# Nanobody variants against a lipoyl-binding domain

The target was a lipoyl-binding domain-containing protein from Pseudomonadota, possibly a single domain of it.

Target sequence: MKAVLKLPKLSMNMEEGTLTEWHKAEGDSFKEGEILYAVETEKVVSEVEAPCDGTLLSIIAGEGSELEVGAPVCRIEQG

Starting nanobody (VHH): QVQLVESGGGLVQAGGSLRLSCAASGFISDFNIYGWYRQAPGKQRELVAAIDPNGDAEYGDSVKGRFTISRGNAKNTVYLQMNSLSVEDTAVYYCARDKDGDYVSYLDEAYWYWGQGTQVTVSS

This is the structural model for those sequences.
């Protein structure tokens, strides 16, 4: 099942962040809870976890991207 | 609060073309994903096409190469160009927009706001 993941609100006052590092490459499988990427907000780096098991189909927001909360980050195949 | 209005449906001969339009009102963001779904009598609603804010599109297998989803210049408008229509394309076509969540499944109807639908009928 295909889905889009968007940048979640990682803290109460977060409005945007910079995607600093991808921990998966396109084509990689992952389990729920595995780290997909890291985002920096106000000099705090947070790791964003996979919400389900799946496969990373395509990266929409590459390393160095500045993103607002809610912006699309990647496409996955769930399952 | 979010309303979607489809237009452009109608009767068309097999092999013909139609262009559907959808306008959204209410809360609009730069990050909305739009989709077109269809439902034939006695069948489940199925994905026809979806387009993300960057213009990248996904298509159902039965319409690839024949249908094209696109966004209009306005952030609240989406189109479906339907070419090489066959009788099997007869259905009610629904415009859909995501509910602004962190996760949007294309196949789970609960993640979408829905329009009222527009009938497309393809005659042989």
């Amino acid at each position: 099942m295909k889905a889009v993941l968007k940048l979640p609100k990682l803290s109460m006052n977060m409005e945007e962040g910079t995607l600093t590092e991808w921990h998966k490459a396109e084509g990689d499988s992952f389990k729920e809870g595995e780290i997909l990427y890291a985002v920096e907000t106000e000099k705090v780096v947070s790791e964003v976890e996979a919400p389900c098991d799946g496969t990373l189909l395509s990266i929409i927001a590459g390393e160095g991207s500045e993103l607002e909360v809610g912006a699309p980050v990647c496409r996955i195949e769930q399952g | 609060q979010v309303q979607l209005v489809e237009s452009g449906g109608g009767l068309v001969q097999a092999g013909g073309s139609l262009r559907l339009s959808c306008a959204a009102s209410g809360f609009i963001s730069d990050f909305n994903i739009y989709g077109w779904y269809r439902q034939a009598p006695g069948k489940q609603r199925e994905l026809v096409a979806a387009i993300d804010p960057n213009g990248d599109a996904e298509y159902g297998d039965s319409v690839k190469g024949r249908f094209t989803i696109s966004r209009g210049n306005a952030k609240n408008t989406v189109y479906l160009q339907m070419n090489s229509l066959s009788v099997e394309d007869t259905a009610v076509y629904y415009c859909a927009r995501d509910k602004d969540g962190d996760y949007v499944s294309y196949l789970d109807e609960a993640y979408w706001y829905w329009g009222q639908g527009t009938q497309v009928t393809v005659s042989s």

The site on the target comprised strand residues Met1 to Lys6, Glu68, Arg75, Ile76 and Gln78, with loop residues Pro8, Pro51, Cys52, Ile60 and Val69 to Pro72. Numbering runs sequentially along each chain rather than by an antibody scheme, and all mutations are in the nanobody. Every structure and outcome here was computed, not measured.

## Side chains of CDR1 and CDR3

The starting nanobody, which had no reliable pose on the target, served as the current lead. Step 1, D98Y/S105F in CDR3, gave a poorer predicted binder. Aromatic rings replaced an acid and a small hydroxyl group, but no trustworthy contacts were available to explain the decline.

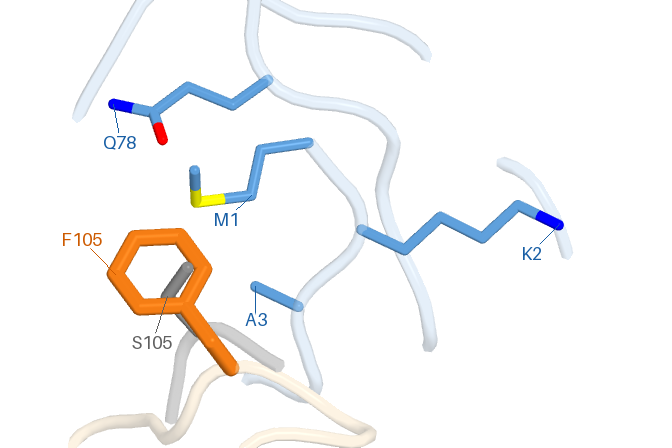
S105F near target Met1, Lys2, Ala3 and Gln78, with the old side chain gray, the new one orange and target residues blue. Only one of the repeated predictions is pictured each time, with dashes for its possible hydrogen bonds; the description keeps to bonds found in a majority of the models.

In step 2, G101K/V104L/L107V was predicted to destabilize the complex. CDR3 traded a flexible glycine for a positive charge and resized two aliphatic side chains, while its placement stayed uncertain.

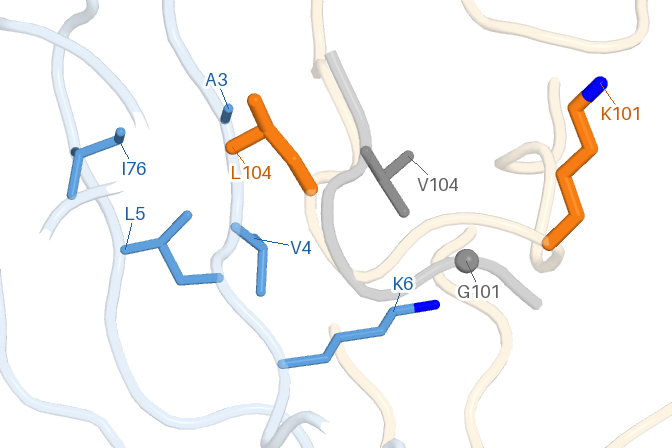
V104L and G101K with target Ala3 to Lys6 and Ile76.

Step 3 tried I33W in CDR1 and produced a poorer predicted binder. The indole may have been too bulky, although no dependable pose supported that inference.

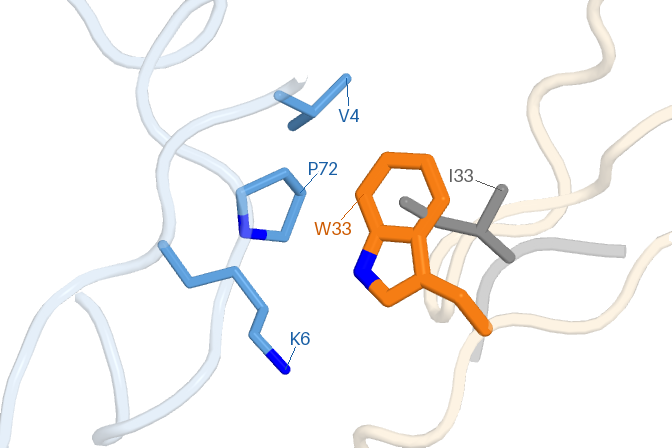
I33W beside target Val4, Lys6 and Pro72.

V104A, step 4, was predicted to destabilize the complex. Alanine offers less nonpolar surface and favors extended backbone less than valine does, and either might have mattered in this still unplaced CDR3.

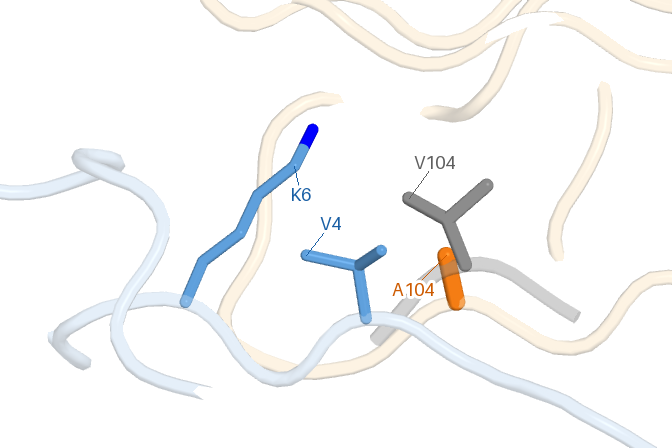
V104A with target Val4 and Lys6.

Step 5 combined F31N/V104F/Y106F, making a poorer predicted binder. CDR1 lost a ring, while CDR3 gained one and shed a hydroxyl. The binding geometry remained unresolved.

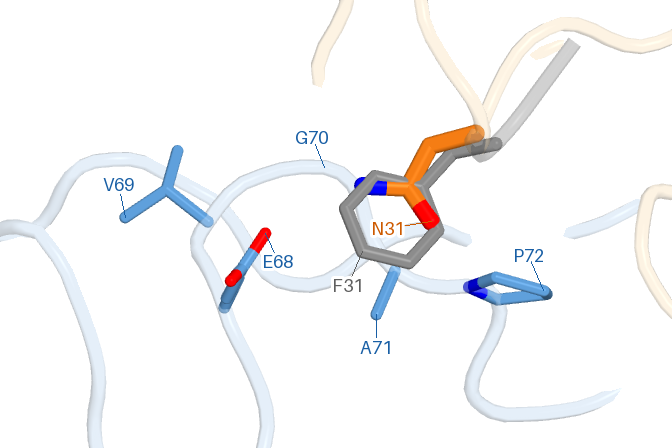
F31N near target Glu68 to Pro72.

At step 6, D102M was predicted to destabilize the complex. A flexible nonpolar side chain replaced a CDR3 acid, with no credible pose to show why that hurt.

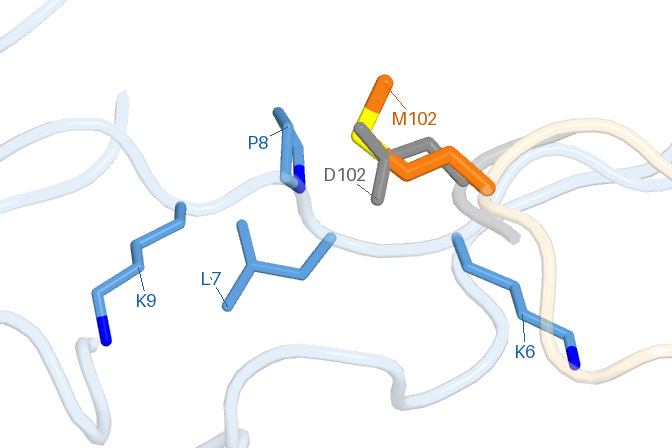
D102M alongside target Lys6 to Lys9.

Step 7, I33V, left predicted binding about unchanged. The shorter CDR1 side chain only grazed target Lys6. Valine preserves isoleucine's branched, nonpolar character, which may explain why it was tolerated where tryptophan was not. It was not carried forward.

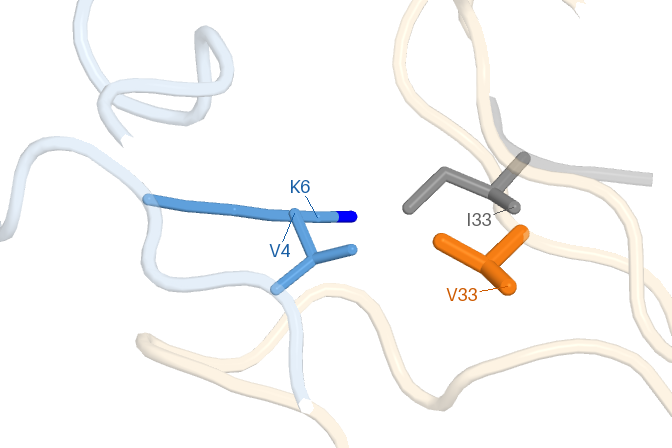
I33V next to target Val4 and Lys6.

With F31R/D98E/D102Y, step 8 yielded a poorer predicted binder. Rearranging charges and rings across CDR1 and CDR3 left the pose undetermined, and the starting sequence remained the current lead.

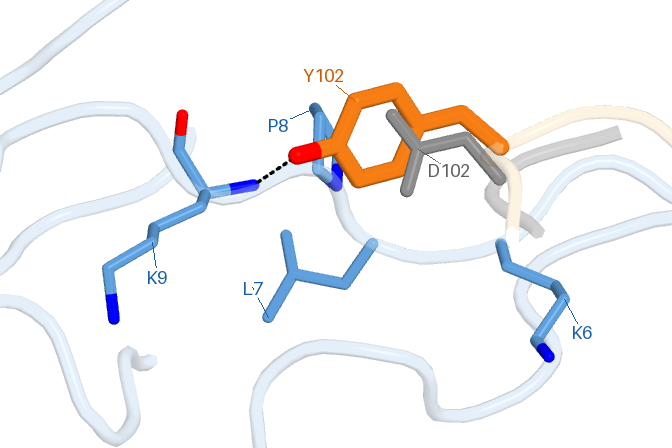
D102Y with target Lys6 to Lys9.

## CDR2 and the neighboring loops

Step 9, D52E in CDR2, was predicted to stabilize the complex greatly. The nanobody now adopted a well-defined pose, in which its Glu52 lay against target Arg75 and formed a salt bridge with it. Both acids carry the same charge, so the likely benefit was reach: an extra methylene can bring the carboxylate to the guanidinium group. This variant became the current lead.

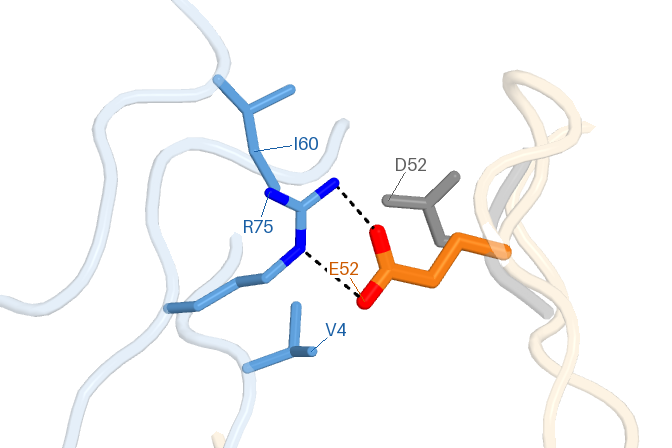
D52E with target Val4, Ile60 and Arg75.

Step 10 added F31H/D56Y/L107V and gave a better predicted binder. In CDR1, His31 kept phenylalanine's backbone hydrogen bond to target Lys6 and its packing against target Glu68, Gly70 and Ala71. It gained a hydrogen bond to that glutamate but lost contact with target Pro72.

In CDR2, Tyr56 rested against target Arg75 where Asp56 had formed a salt bridge, and in CDR3, Val107 met target Met1 as leucine had. A second acid at the arginine thus seemed dispensable, though no single mutation could be credited. All three passed into the current lead.

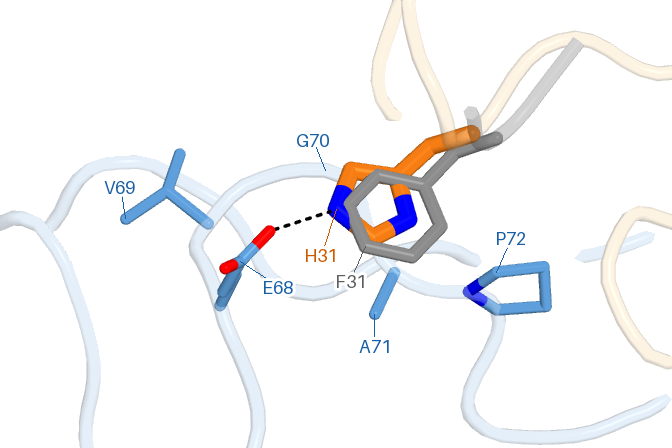
F31H beside target Glu68 to Pro72.

## The CDR3 backbone and the charged positions

D102Y/Y106W, step 11, was predicted to destabilize the complex. Nanobody Tyr102 retained the main-chain hydrogen bond with target Lys6 and extended its packing from target Lys6 and Pro8 to Val69 and Gly70. Nanobody Trp106, like the tyrosine before it, paired with the backbone of target Lys2 and lay against Lys2 and Val4. These contacts did not explain the setback, and the mutations were dropped.

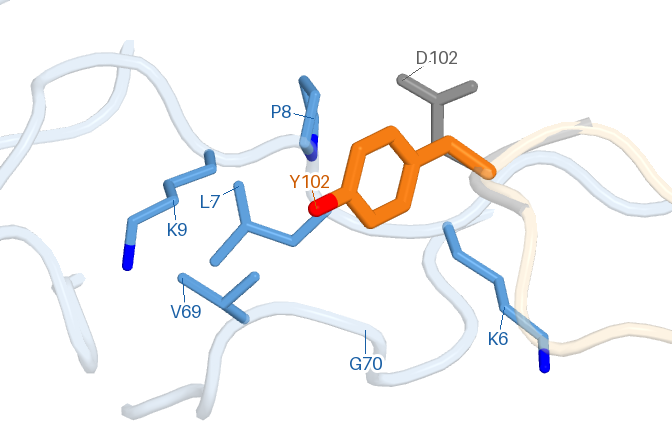
D102Y with target Lys6 to Lys9, Val69 and Gly70.

Step 12 introduced E52M/D98K, a far poorer predicted binder. In the current lead, Glu52 formed a salt bridge with target Arg75, and Asp98 formed another with target Lys6. Methionine removed one negative charge and lysine reversed the other, and the defined pose disappeared. Lost charge pairing was a plausible cause, though the two effects could not be separated.

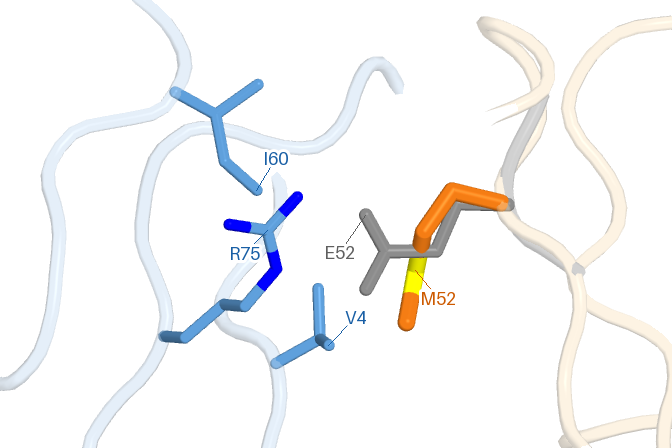
E52M, overlaid on the earlier design's pose, with target Val4, Ile60 and Arg75.

In step 13, E52N/V104W/D108L was predicted to destabilize the complex severely, leaving no reliable pose. Neutral, shorter asparagine could not reproduce the salt bridge to target Arg75. Nanobody Val104 had paired its backbone with target Val4, an arrangement tryptophan might disturb, whereas nanobody Asp108 had made no persistent contact.

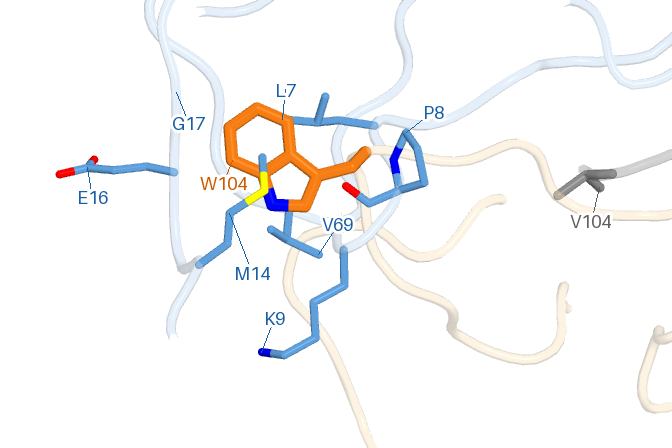
V104W, overlaid on the earlier design's pose, with target Leu7 to Lys9, Met14, Glu16, Gly17 and Val69.

## Packing around CDR1 and CDR2

Step 14, I33Q/Y56W, made a much poorer predicted binder. Nanobody Ile33 had nestled against target Val4 and Lys6, and nanobody Tyr56 against target Arg75, but the variant could not be placed with confidence. A polar amide may have suited the valine and the lysine's hydrocarbon stem badly, or the larger ring may have crowded the arginine.

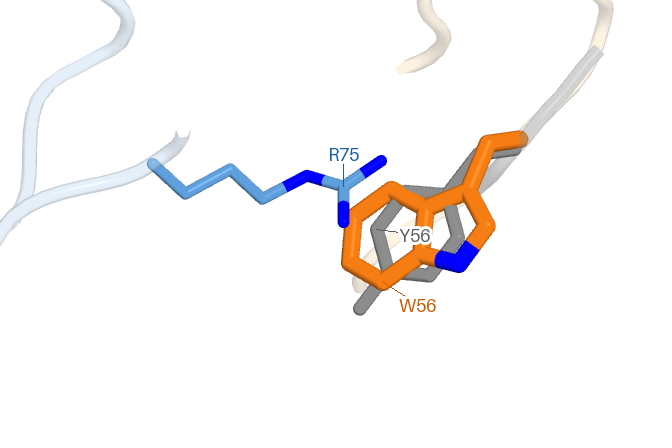
Y56W, overlaid on the earlier design's pose, with target Arg75.

I33W/Y103W in step 15 was predicted to destabilize the complex strongly. Besides enlarging nanobody Ile33, it replaced CDR3 Tyr103, which had touched target Ala3, Leu5 and Pro51 and hydrogen-bonded to target Gln78. No dependable pose survived. Excess bulk at position 33 would agree with step 3, but losing the tyrosine could also have contributed.

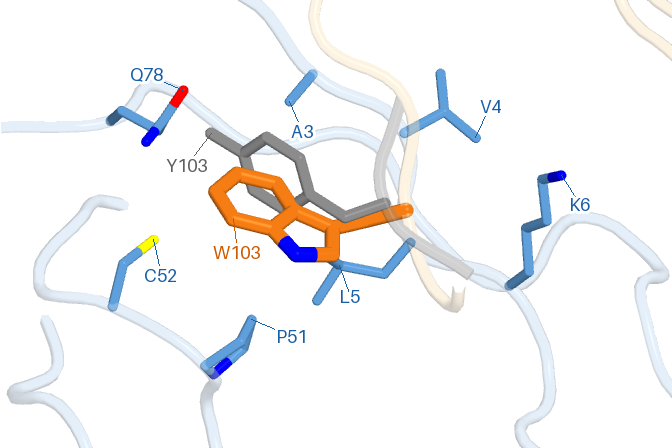
Y103W among target Ala3 to Lys6, Pro51, Cys52 and Gln78.

Step 16 brought H31K/P53M/D108V and a far poorer predicted binder, with an uncertain pose. Nanobody His31 had sat against target Glu68, Gly70 and Ala71, and nanobody Pro53 against target Pro72, while position 108 had lacked a steady partner. Flexible chains may have fitted this loop less well than compact rings, despite lysine's potential attraction to the glutamate.

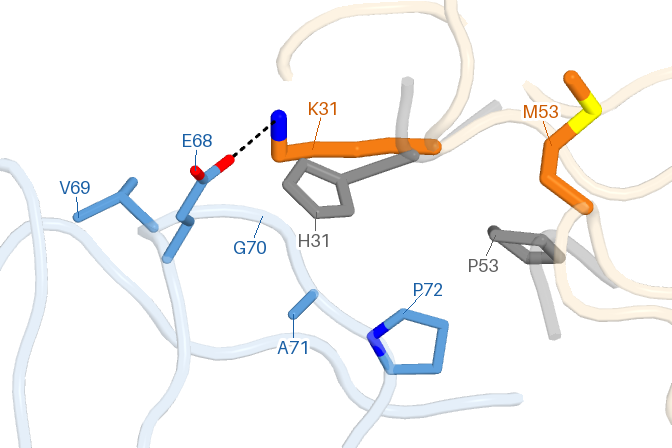
H31K and P53M near target Glu68 to Pro72.

At step 17, H31F/Y56T was predicted to stabilize the complex. The restored nanobody Phe31 gave up the hydrogen bond to target Glu68 but regained target Pro72, a natural partner for an aromatic ring. Nanobody Thr56 only brushed target Arg75, where tyrosine had packed, and nanobody Glu58 newly settled against target Lys2. Either mutation could have driven the gain, and both entered the current lead.

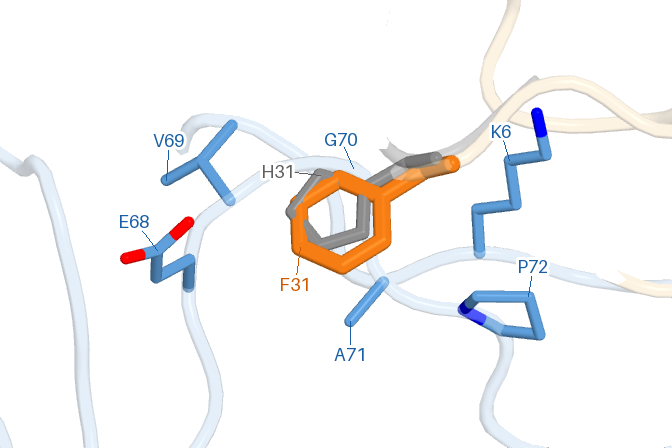
H31F with target Lys6 and Glu68 to Pro72.

## The middle of CDR3

Step 18, D102A, had little effect on predicted stability and was not kept. Alanine preserved the main-chain hydrogen bond with target Lys6 and the contact with target Pro8, suggesting that the carboxylate added little in this pose. Nearby, nanobody Val104 gained packing against target Lys6, while nanobody Tyr106 lost its packing against target Lys2.

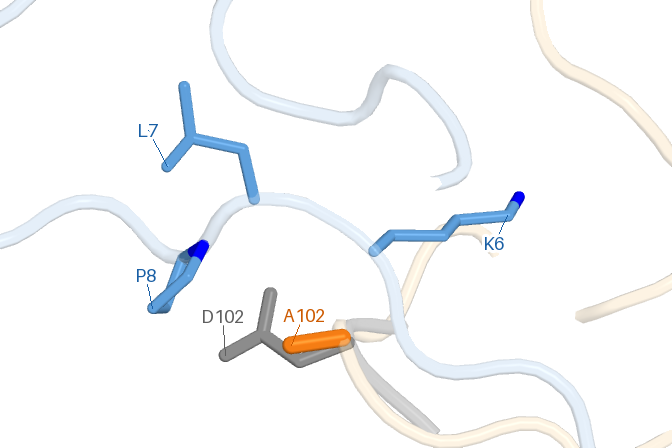
D102A beside target Lys6, Leu7 and Pro8.

G101N/D102Y/S105N, step 19, was neither a clearly better nor a poorer predicted binder. Nanobody Asn101 skimmed target Lys6 as glycine had. Nanobody Tyr102 kept its backbone bond and spread beyond target Pro8 onto Lys6, Lys9, Val69 and Gly70. Nanobody Asn105 hydrogen-bonded to target Gln78, whereas serine had just grazed target Lys2 and Ala3.

The nanobody's Tyr103 and Val104 also gained packing against target Gln78 and Lys6, respectively. The added contacts brought no evident net benefit, so the current lead stood.

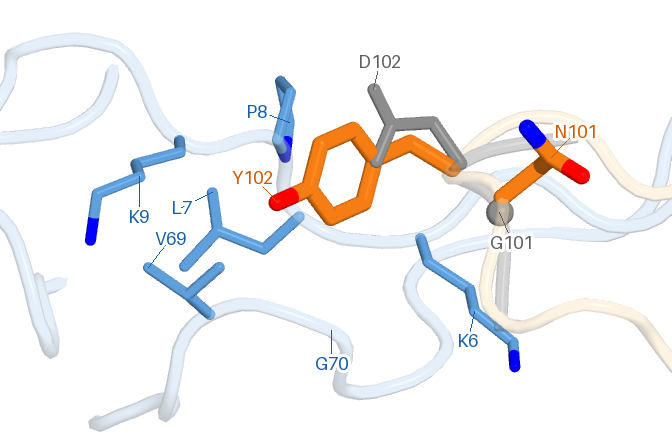
D102Y and G101N with target Lys6 to Lys9, Val69 and Gly70.

## The whole interface

The best design came from step 17. It differed from the start by D52E/D56T/L107V and was a far better predicted binder, with a confidently modelled interface.

Final sequence: QVQLVESGGGLVQAGGSLRLSCAASGFISDFNIYGWYRQAPGKQRELVAAIEPNGTAEYGDSVKGRFTISRGNAKNTVYLQMNSLSVEDTAVYYCARDKDGDYVSYVDEAYWYWGQGTQVTVSS

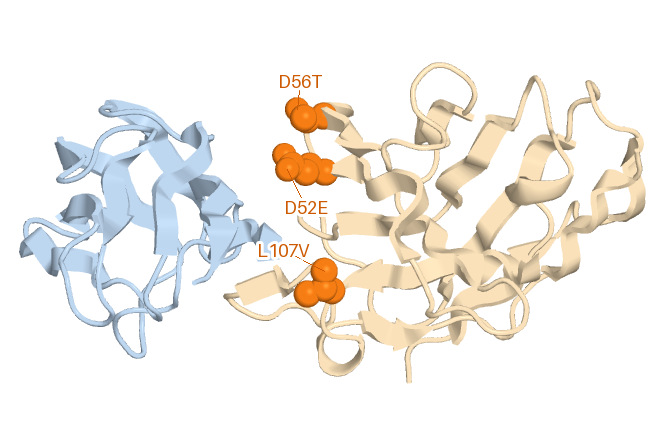
The final complex, with the target pale blue, the nanobody pale orange and side chains that differ from the start as orange spheres.

The predictions favored acids facing the target's basic residues: nanobody Glu52 at target Arg75, Asp98 at target Lys6 and Glu58 at target Lys2. The clearest evidence was at position 52, where glutamate alone far outperformed the shorter aspartate.

They also favored a CDR3 running along the target's first strand, with the backbones of nanobody residues 102, 104 and 106 bonded to target Lys6, Val4 and Lys2. Around this pairing, nanobody Tyr103 supplied packing and a hydrogen bond, Val107 covered target Met1, and a compact branched residue at 33 met target Val4 and Lys6. The rings of nanobody Phe31 and Pro53 suited the target loop around Pro72, while a small threonine sufficed at 56.

The predictions disfavored variants that removed the acids at nanobody positions 52 and 98, put bulky or polar residues at 33, or exchanged the rings at 31 and 53 for flexible chains, although most of that evidence came from combined mutations. Variants with a larger side chain at 102 touched more of the target when a pose was defined, but none improved predicted binding.